The target was a bacterial protein containing an HMA (heavy-metal-associated) domain, and the sequence used may represent just that domain.

Target sequence: MADAYKVDGMTCGGCARSVSNAIIKAAPDAAVTVDLATGTVLVDGGIPAELVRQAVETAGFDFGGVAG

The starting binder, a helical miniprotein of 93 residues: SISPRELAEWIIRAIEGSEEFEHVAETVDEFEAMGGESGFKSFLIAIVNDVMNDEDAALAIRYIKSMSEKELREVRELVIKEVKELRRERANQ

Backbone model:
Amino acid sequence: MADAYKVDGMTCGGCARSVSNAIIKAAPDAAVTVDLATGTVLVDGGIPAELVRQAVETAGFDFGGVAG
Amino acid sequence: SISPRELAEWIIRAIEGSEEFEHVAETVDEFEAMGGESGFKSFLIAIVNDVMNDEDAALAIRYIKSMSEKELREVRELVIKEVKELRRERANQ
Repeated sequence: MADAYKVDGMTCGGCARSVSNAIIKAAPDAAVTVDLATGTVLVDGGIPAELVRQAVETAGFDFGGVAG
Repeated sequence: SISPRELAEWIIRAIEGSEEFEHVAETVDEFEAMGGESGFKSFLIAIVNDVMNDEDAALAIRYIKSMSEKELREVRELVIKEVKELRRERANQ
């Protein structure tokens, strides 16, 4: 079951690629989907939220927490 | 500290040396399609993540976040100008 996160500052496909690549680098088995319209990142693979946060912020974007 | 021109030159050299030009060109197209008025930092951050190694990208991002909007506008303009020039040159091959 995928976990959803809010990520601020993603304005284009390049931003989505940056975030997706950073998460997969931290967790190579993760499946990542980005919805730019809502700023939502879906991460499948049981990845701890803190690891997702660190990856997002390392890529230069702002982690907004668990999406509701 | 680094000037906007120096940062732009570093990013441009990284673009010229990378195999990711198609991704960079797409990013420029998307930025311009959205009117080019917001997301100045995000635009540049996406590019440096594509074309620089992790250590260089982290440093470039720190510089990008430290600059004013006026400074970032200069960086953006120089980078976009060069990407369009490179695209034109590659189309003539």

The site comprised two stretches of the target. One ran from G9 and T11 through C12, G13, G14 and C15 to R17, S18 and K25. The other, E57 to F61, covered a helix end and the following loop. Glycines leave backbone exposed, while R17 and K25 supply positive charge. All structures and binding outcomes here were predicted from modelled complexes, and none was measured.

The binder met this site mainly with helix 3, which carried S42, I45, A46, N49 and D50. Helix 2 contributed H23, E30 and M34, and helix 4 contributed D54, I61 and K65. Each mutant was made from, and compared with, the best design so far, called the baseline.

The E26->Q/N49->E/D50->Y/I61->V mutant was built from the starting design and was predicted to be by far the weaker binder. Originally, binder N49 hydrogen-bonded to target S18 and the backbone of A59, and binder D50 formed a salt bridge with target R17. Binder I61 lay against target G60, while E26 only grazed target R17. The mutant could not be placed reliably. Losing the salt bridge and putting a charge at position 49 were both plausible causes.

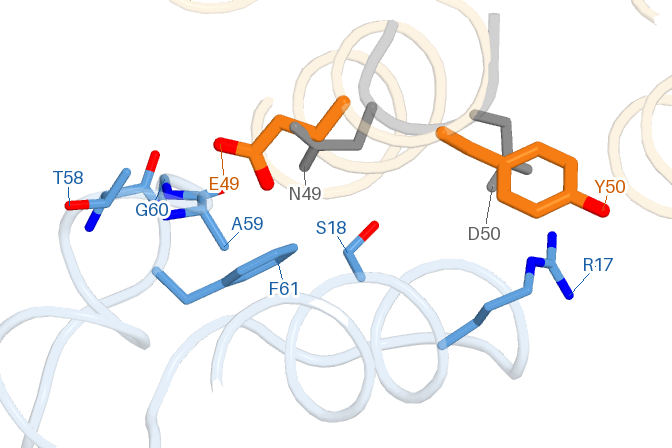
N49->E/D50->Y laid onto the baseline's pose near target R17, S18 and A59, with old side chains gray, new ones orange and target residues blue. These views use one predicted model apiece and draw its polar contacts as dashes; the description keeps to bonds found in a majority of the models.

N49->G/D50->N/D54->N/I61->R was classed as strongly affinity-reducing in the prediction. No dependable arrangement emerged. Glycine removed the hydrogen-bonding side chain at binder position 49, and the asparagines neutralized the partners of target R17 and K25. With arginine added too, the binder probably suited this positive patch less well.

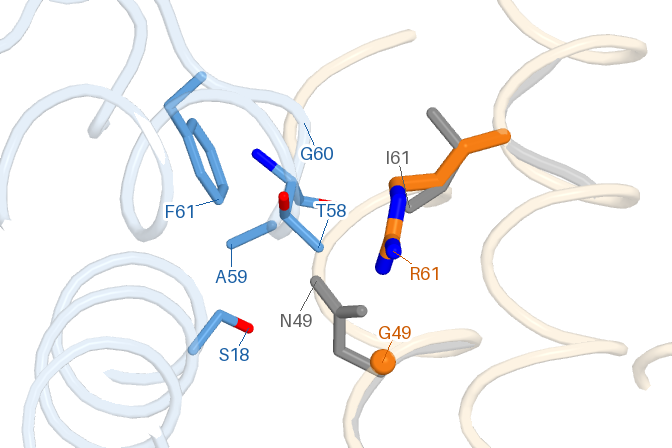
I61->R/N49->G laid onto the baseline's pose beside target S18, A59 and G60.

The S42->H/N49->Y mutant was expected to lose much of its affinity. Both original helix 3 residues had hydrogen-bonded to target backbone, S42 at G9 and N49 at A59. Such bonds require a close approach, so the rings may have been too bulky, although the mutant's placement was too uncertain to show this.

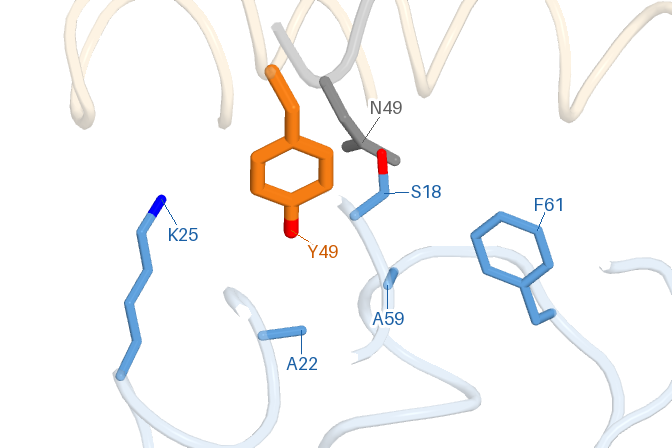
N49->Y with target S18, A22, K25, A59 and F61.

The binder was next altered by N49->L/I61->T, and its modelled grip loosened greatly. No trustworthy complex was obtained. Leucine is about the size of asparagine, but its side chain cannot hydrogen-bond to target S18 or A59. This suggested that polarity mattered at binder position 49, though threonine also offered target G60 less nonpolar surface.

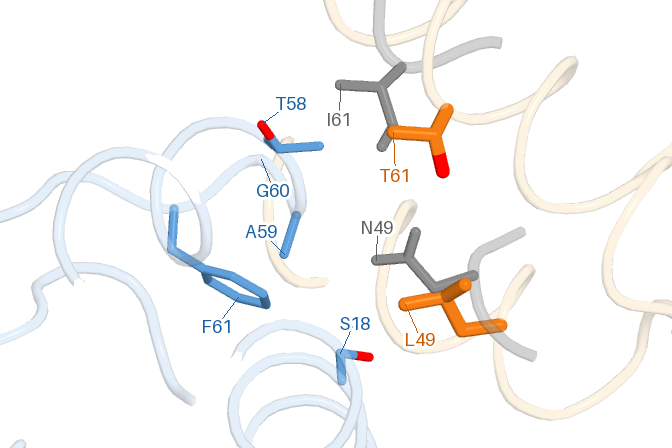
N49->L/I61->T facing target S18 and T58 to F61.

The computed verdict on H23->S/E30->I was sharply reduced binding. On helix 2, H23 had rested against target R17, while E30 touched target C12 and hydrogen-bonded to the backbone of G13. The mutant had no clear binding mode. Serine has less reach and isoleucine has no polar tip, so either could have weakened this flank.

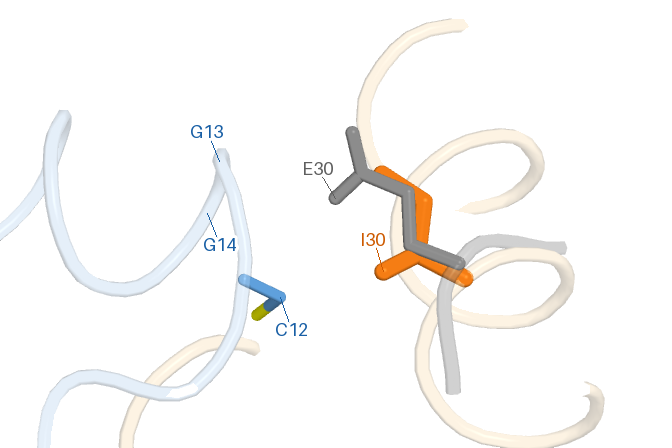
E30->I laid onto the baseline's pose beside target C12, G13 and G14.

Under H23->N/I45->L, the interface was predicted to become stronger. Binder N23 still met target R17, and L45 still covered target G60 and F61. Binder N49 and I61 both gained packing against target A59, although N49 lost its hydrogen bond to target S18. Leucine branches farther from the backbone and favors helices, which may have seated helix 3 better, but its contribution was not isolated. Both mutations entered the baseline.

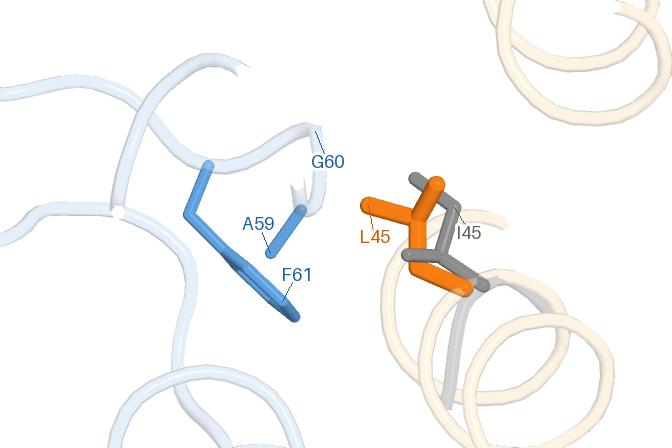
I45->L against target A59, G60 and F61.

Built from this new baseline, N23->D/T27->Y/D50->S/I61->L was computed to be a far weaker binder. Three of the mutations changed partners of target R17: N23 had packed against it, T27 on helix 2 had hydrogen-bonded to it, and D50 had paired with its charge. Disrupting that cluster was a likely cause, but without a reliable complex, the effect of binder L61 near target A59 and G60 remained unknown.

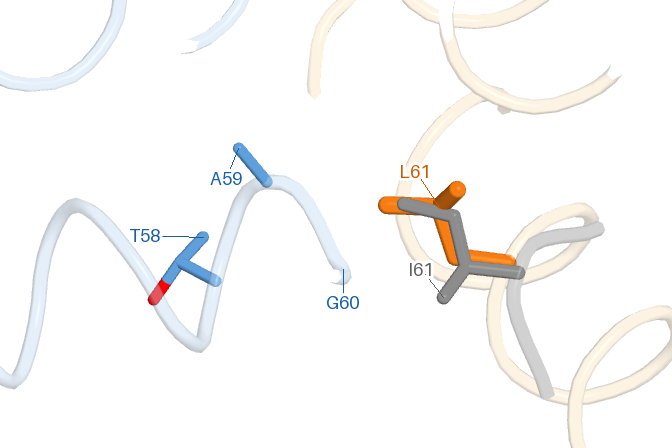
I61->L near target T58, A59 and G60.

The prediction marked E26->L/K65->V as strongly affinity-reducing. Binder L26 made no lasting contact, but E26 had hardly made one either. The clearer change was on helix 4, where K65 had lain against target G60. The shorter valine scarcely reached it, and binder I61 lost its G60 contact too. Uncovering this glycine probably outweighed a new contact between binder M34 and target C12.

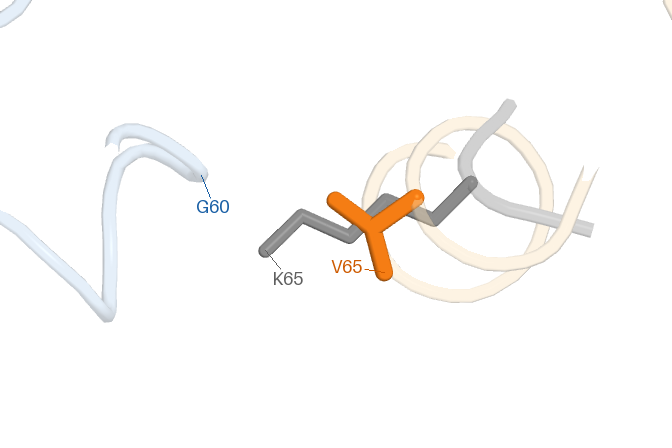
K65->V beside target G60.

The F40->P/S66->A mutant was expected to gain affinity. Neither position held a steady target contact before or after. Elsewhere, binder S42 moved its hydrogen bond from target G9 to T11, binder T27 lost its bond to target R17, and binder M34 left target T11. These shifts did not clearly explain the gain. Proline often suits the start of a helix, as here in helix 3, and alanine may have stabilized helix 4. Both were carried forward.

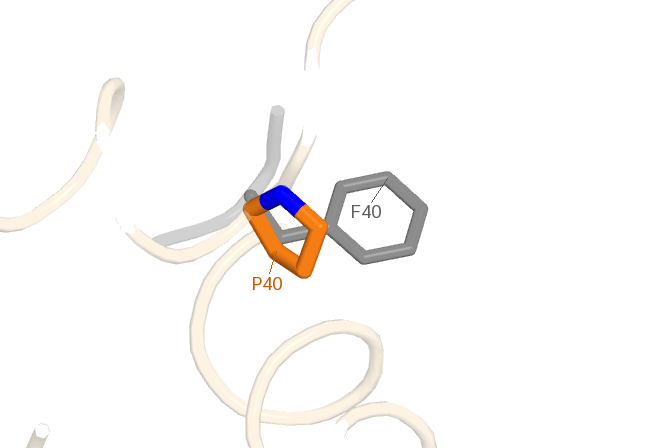
F40->P, with no target residue close enough to be drawn.

Altering the binder by S42->T/D50->M greatly loosened its predicted hold. Binder S42 had touched and hydrogen-bonded to target T11, and threonine retained a hydroxyl while adding a methyl group. Methionine, however, could not replace the salt bridge to target R17. That made it the likelier cause, though the mutant's position on the target was unresolved.

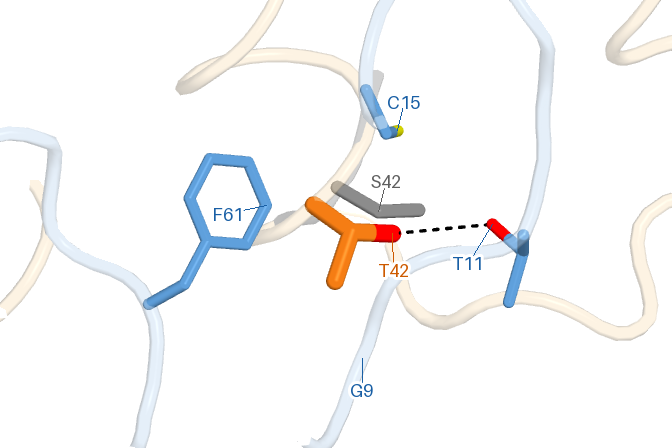
S42->T among target G9, T11, C15 and F61.

For N23->E/D54->L, the modelled verdict was much poorer binding. Binder E23 packed against target R17 without forming a salt bridge, while L54 only brushed target K25 and T58. The loss of the charge pair between binder D54 and target K25 apparently went uncompensated, even with a new hydrogen bond from binder E30 to the target's G14 backbone.

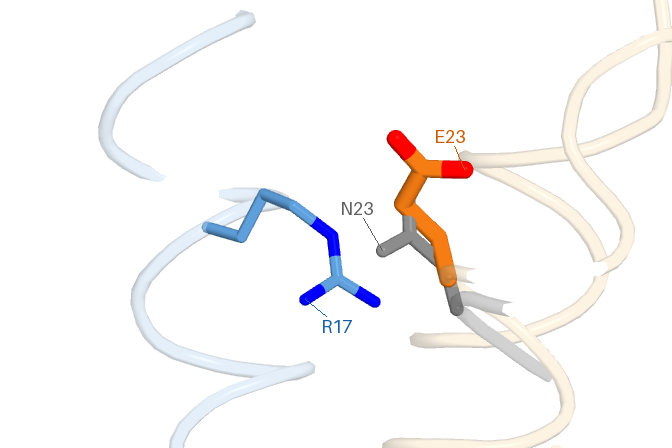
N23->E next to target R17.

Under S38->H/D54->E, the computed interface became weaker. Binder E54 kept the salt bridge with target K25 and also packed against it. In the binder loop before helix 3, however, H38 lost the contact that S38 had made with target T11. Binder S42 switched its hydrogen bond from target T11 back to G9, and N49 stopped packing against target A59. Either the bulkier loop residue or the longer acid could have disturbed the fit.

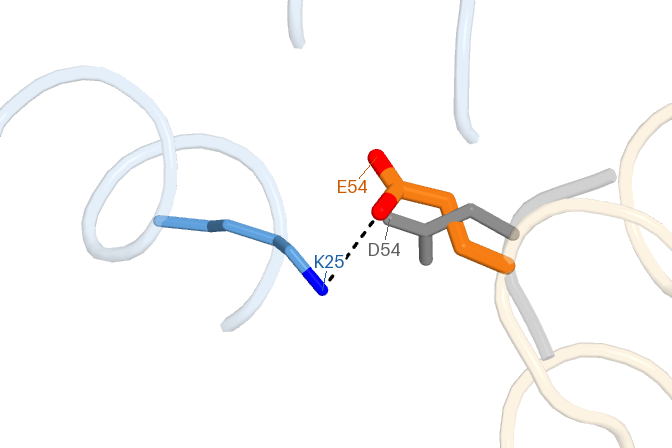
D54->E next to target K25.

The I61->N/K65->G mutant, made from the same baseline, was predicted to bind far more weakly. Binder I61 had covered target A59 and G60, whereas N61 hydrogen-bonded to the backbone of target T58, and G65 no longer reached target G60. Binder N49 regained its bond to target S18 but lost its packing against A59. New hydrogen bonds seemed a poor exchange for close packing over this part of the target.

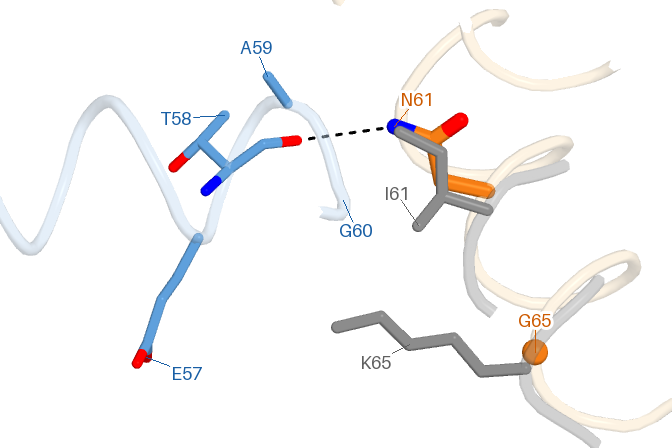
I61->N/K65->G opposite target E57 to G60.

L45->R/D50->N was rated as severely reducing the expected affinity. No credible placement was found. Arginine brought a long, charged side chain to where leucine had covered target G60 and F61, and asparagine removed the charge facing target R17. Both were plausible chemical mismatches.

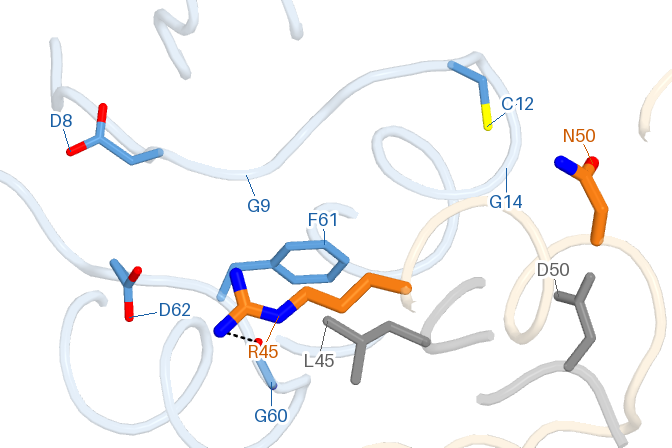
L45->R/D50->N, with target residues including D8, G60, F61 and D62.

The A46->Q/I61->W mutant was predicted to lose a great deal of affinity. Binder A46 had sat against target G14 and C15, and I61 against target A59 and G60. Both replacements were much larger and may have held the surfaces apart, although the resulting complex was too uncertain to confirm it.

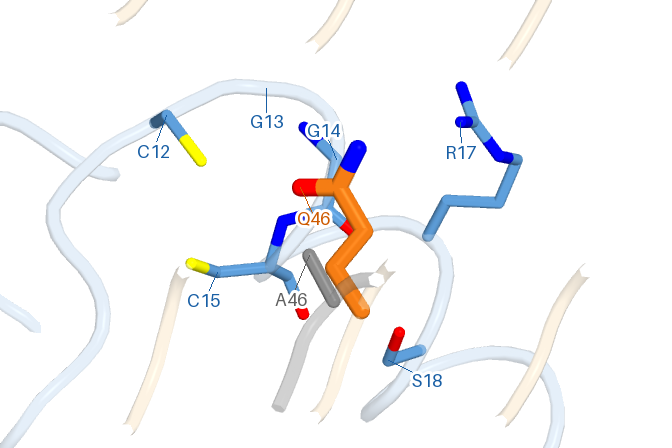
A46->Q near target G14, C15, R17 and S18.

The binder was altered by I15->V/G39->A/R76->A/E85->R, and its modelled grip tightened. Position 15 lay in helix 1, position 39 in the loop before helix 3, and the other two in helix 5. None touched the target consistently before or after. Binder S42 traded its hydrogen bond with target T11 for one with the G9 backbone, but that switch had also occurred in a weaker mutant, so the contacts left the gain unexplained. All four mutations were kept.

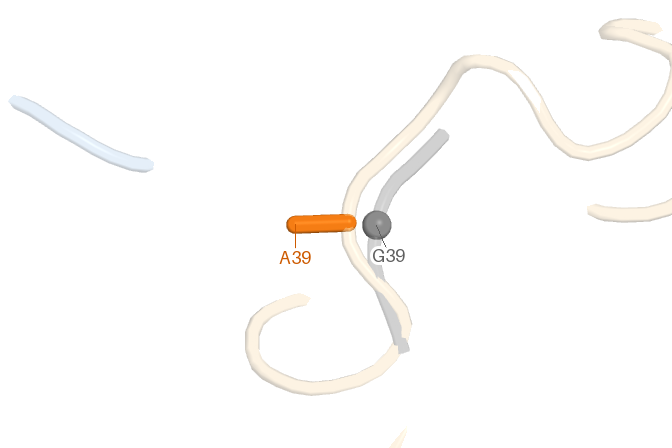
G39->A, with no target residue near enough to be shown.

The best design overall thus carried I15->V/H23->N/G39->A/F40->P/I45->L/S66->A/R76->A/E85->R. It was predicted to bind far better than the starting design, and its interface was modelled with confidence.

Final sequence: SISPRELAEWIIRAVEGSEEFENVAETVDEFEAMGGESAPKSFLLAIVNDVMNDEDAALAIRYIKAMSEKELREVAELVIKEVKRLRRERANQ

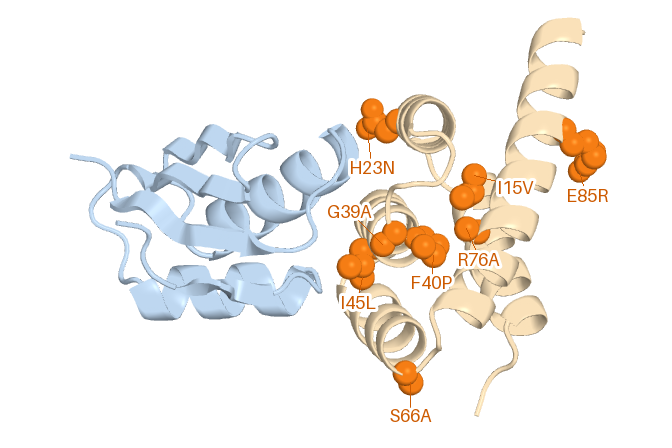
The final complex, with the target pale blue, the binder pale orange and the side chains that differ from the start as orange spheres.

For this target, the predictions favored a closely fitting central helix. It carried a small hydroxyl at binder position 42 for target G9 and T11, leucine at 45 over target G60 and F61, alanine at 46 against target G14 and C15, and asparagine at 49 for target S18 and the A59 backbone. Acids at binder positions 50 and 54 answered target R17 and K25. On one flank, binder N23, E30 and M34 met target R17, the C12 and G13 pair, and T11, respectively. On the other, nonpolar I61 and the long side chain of K65 covered target G60.

The predictions disfavored mutants that neutralized those acids, replaced binder N49 or E30, added bulk at 42 or 46, put charge at 45, or stripped the packing from 61 and 65. Because mutations always came in groups, each single-position preference remained an inference. The favored designs preserved the chemistry of the interface, changing it only conservatively and making their other changes at positions that did not touch the target.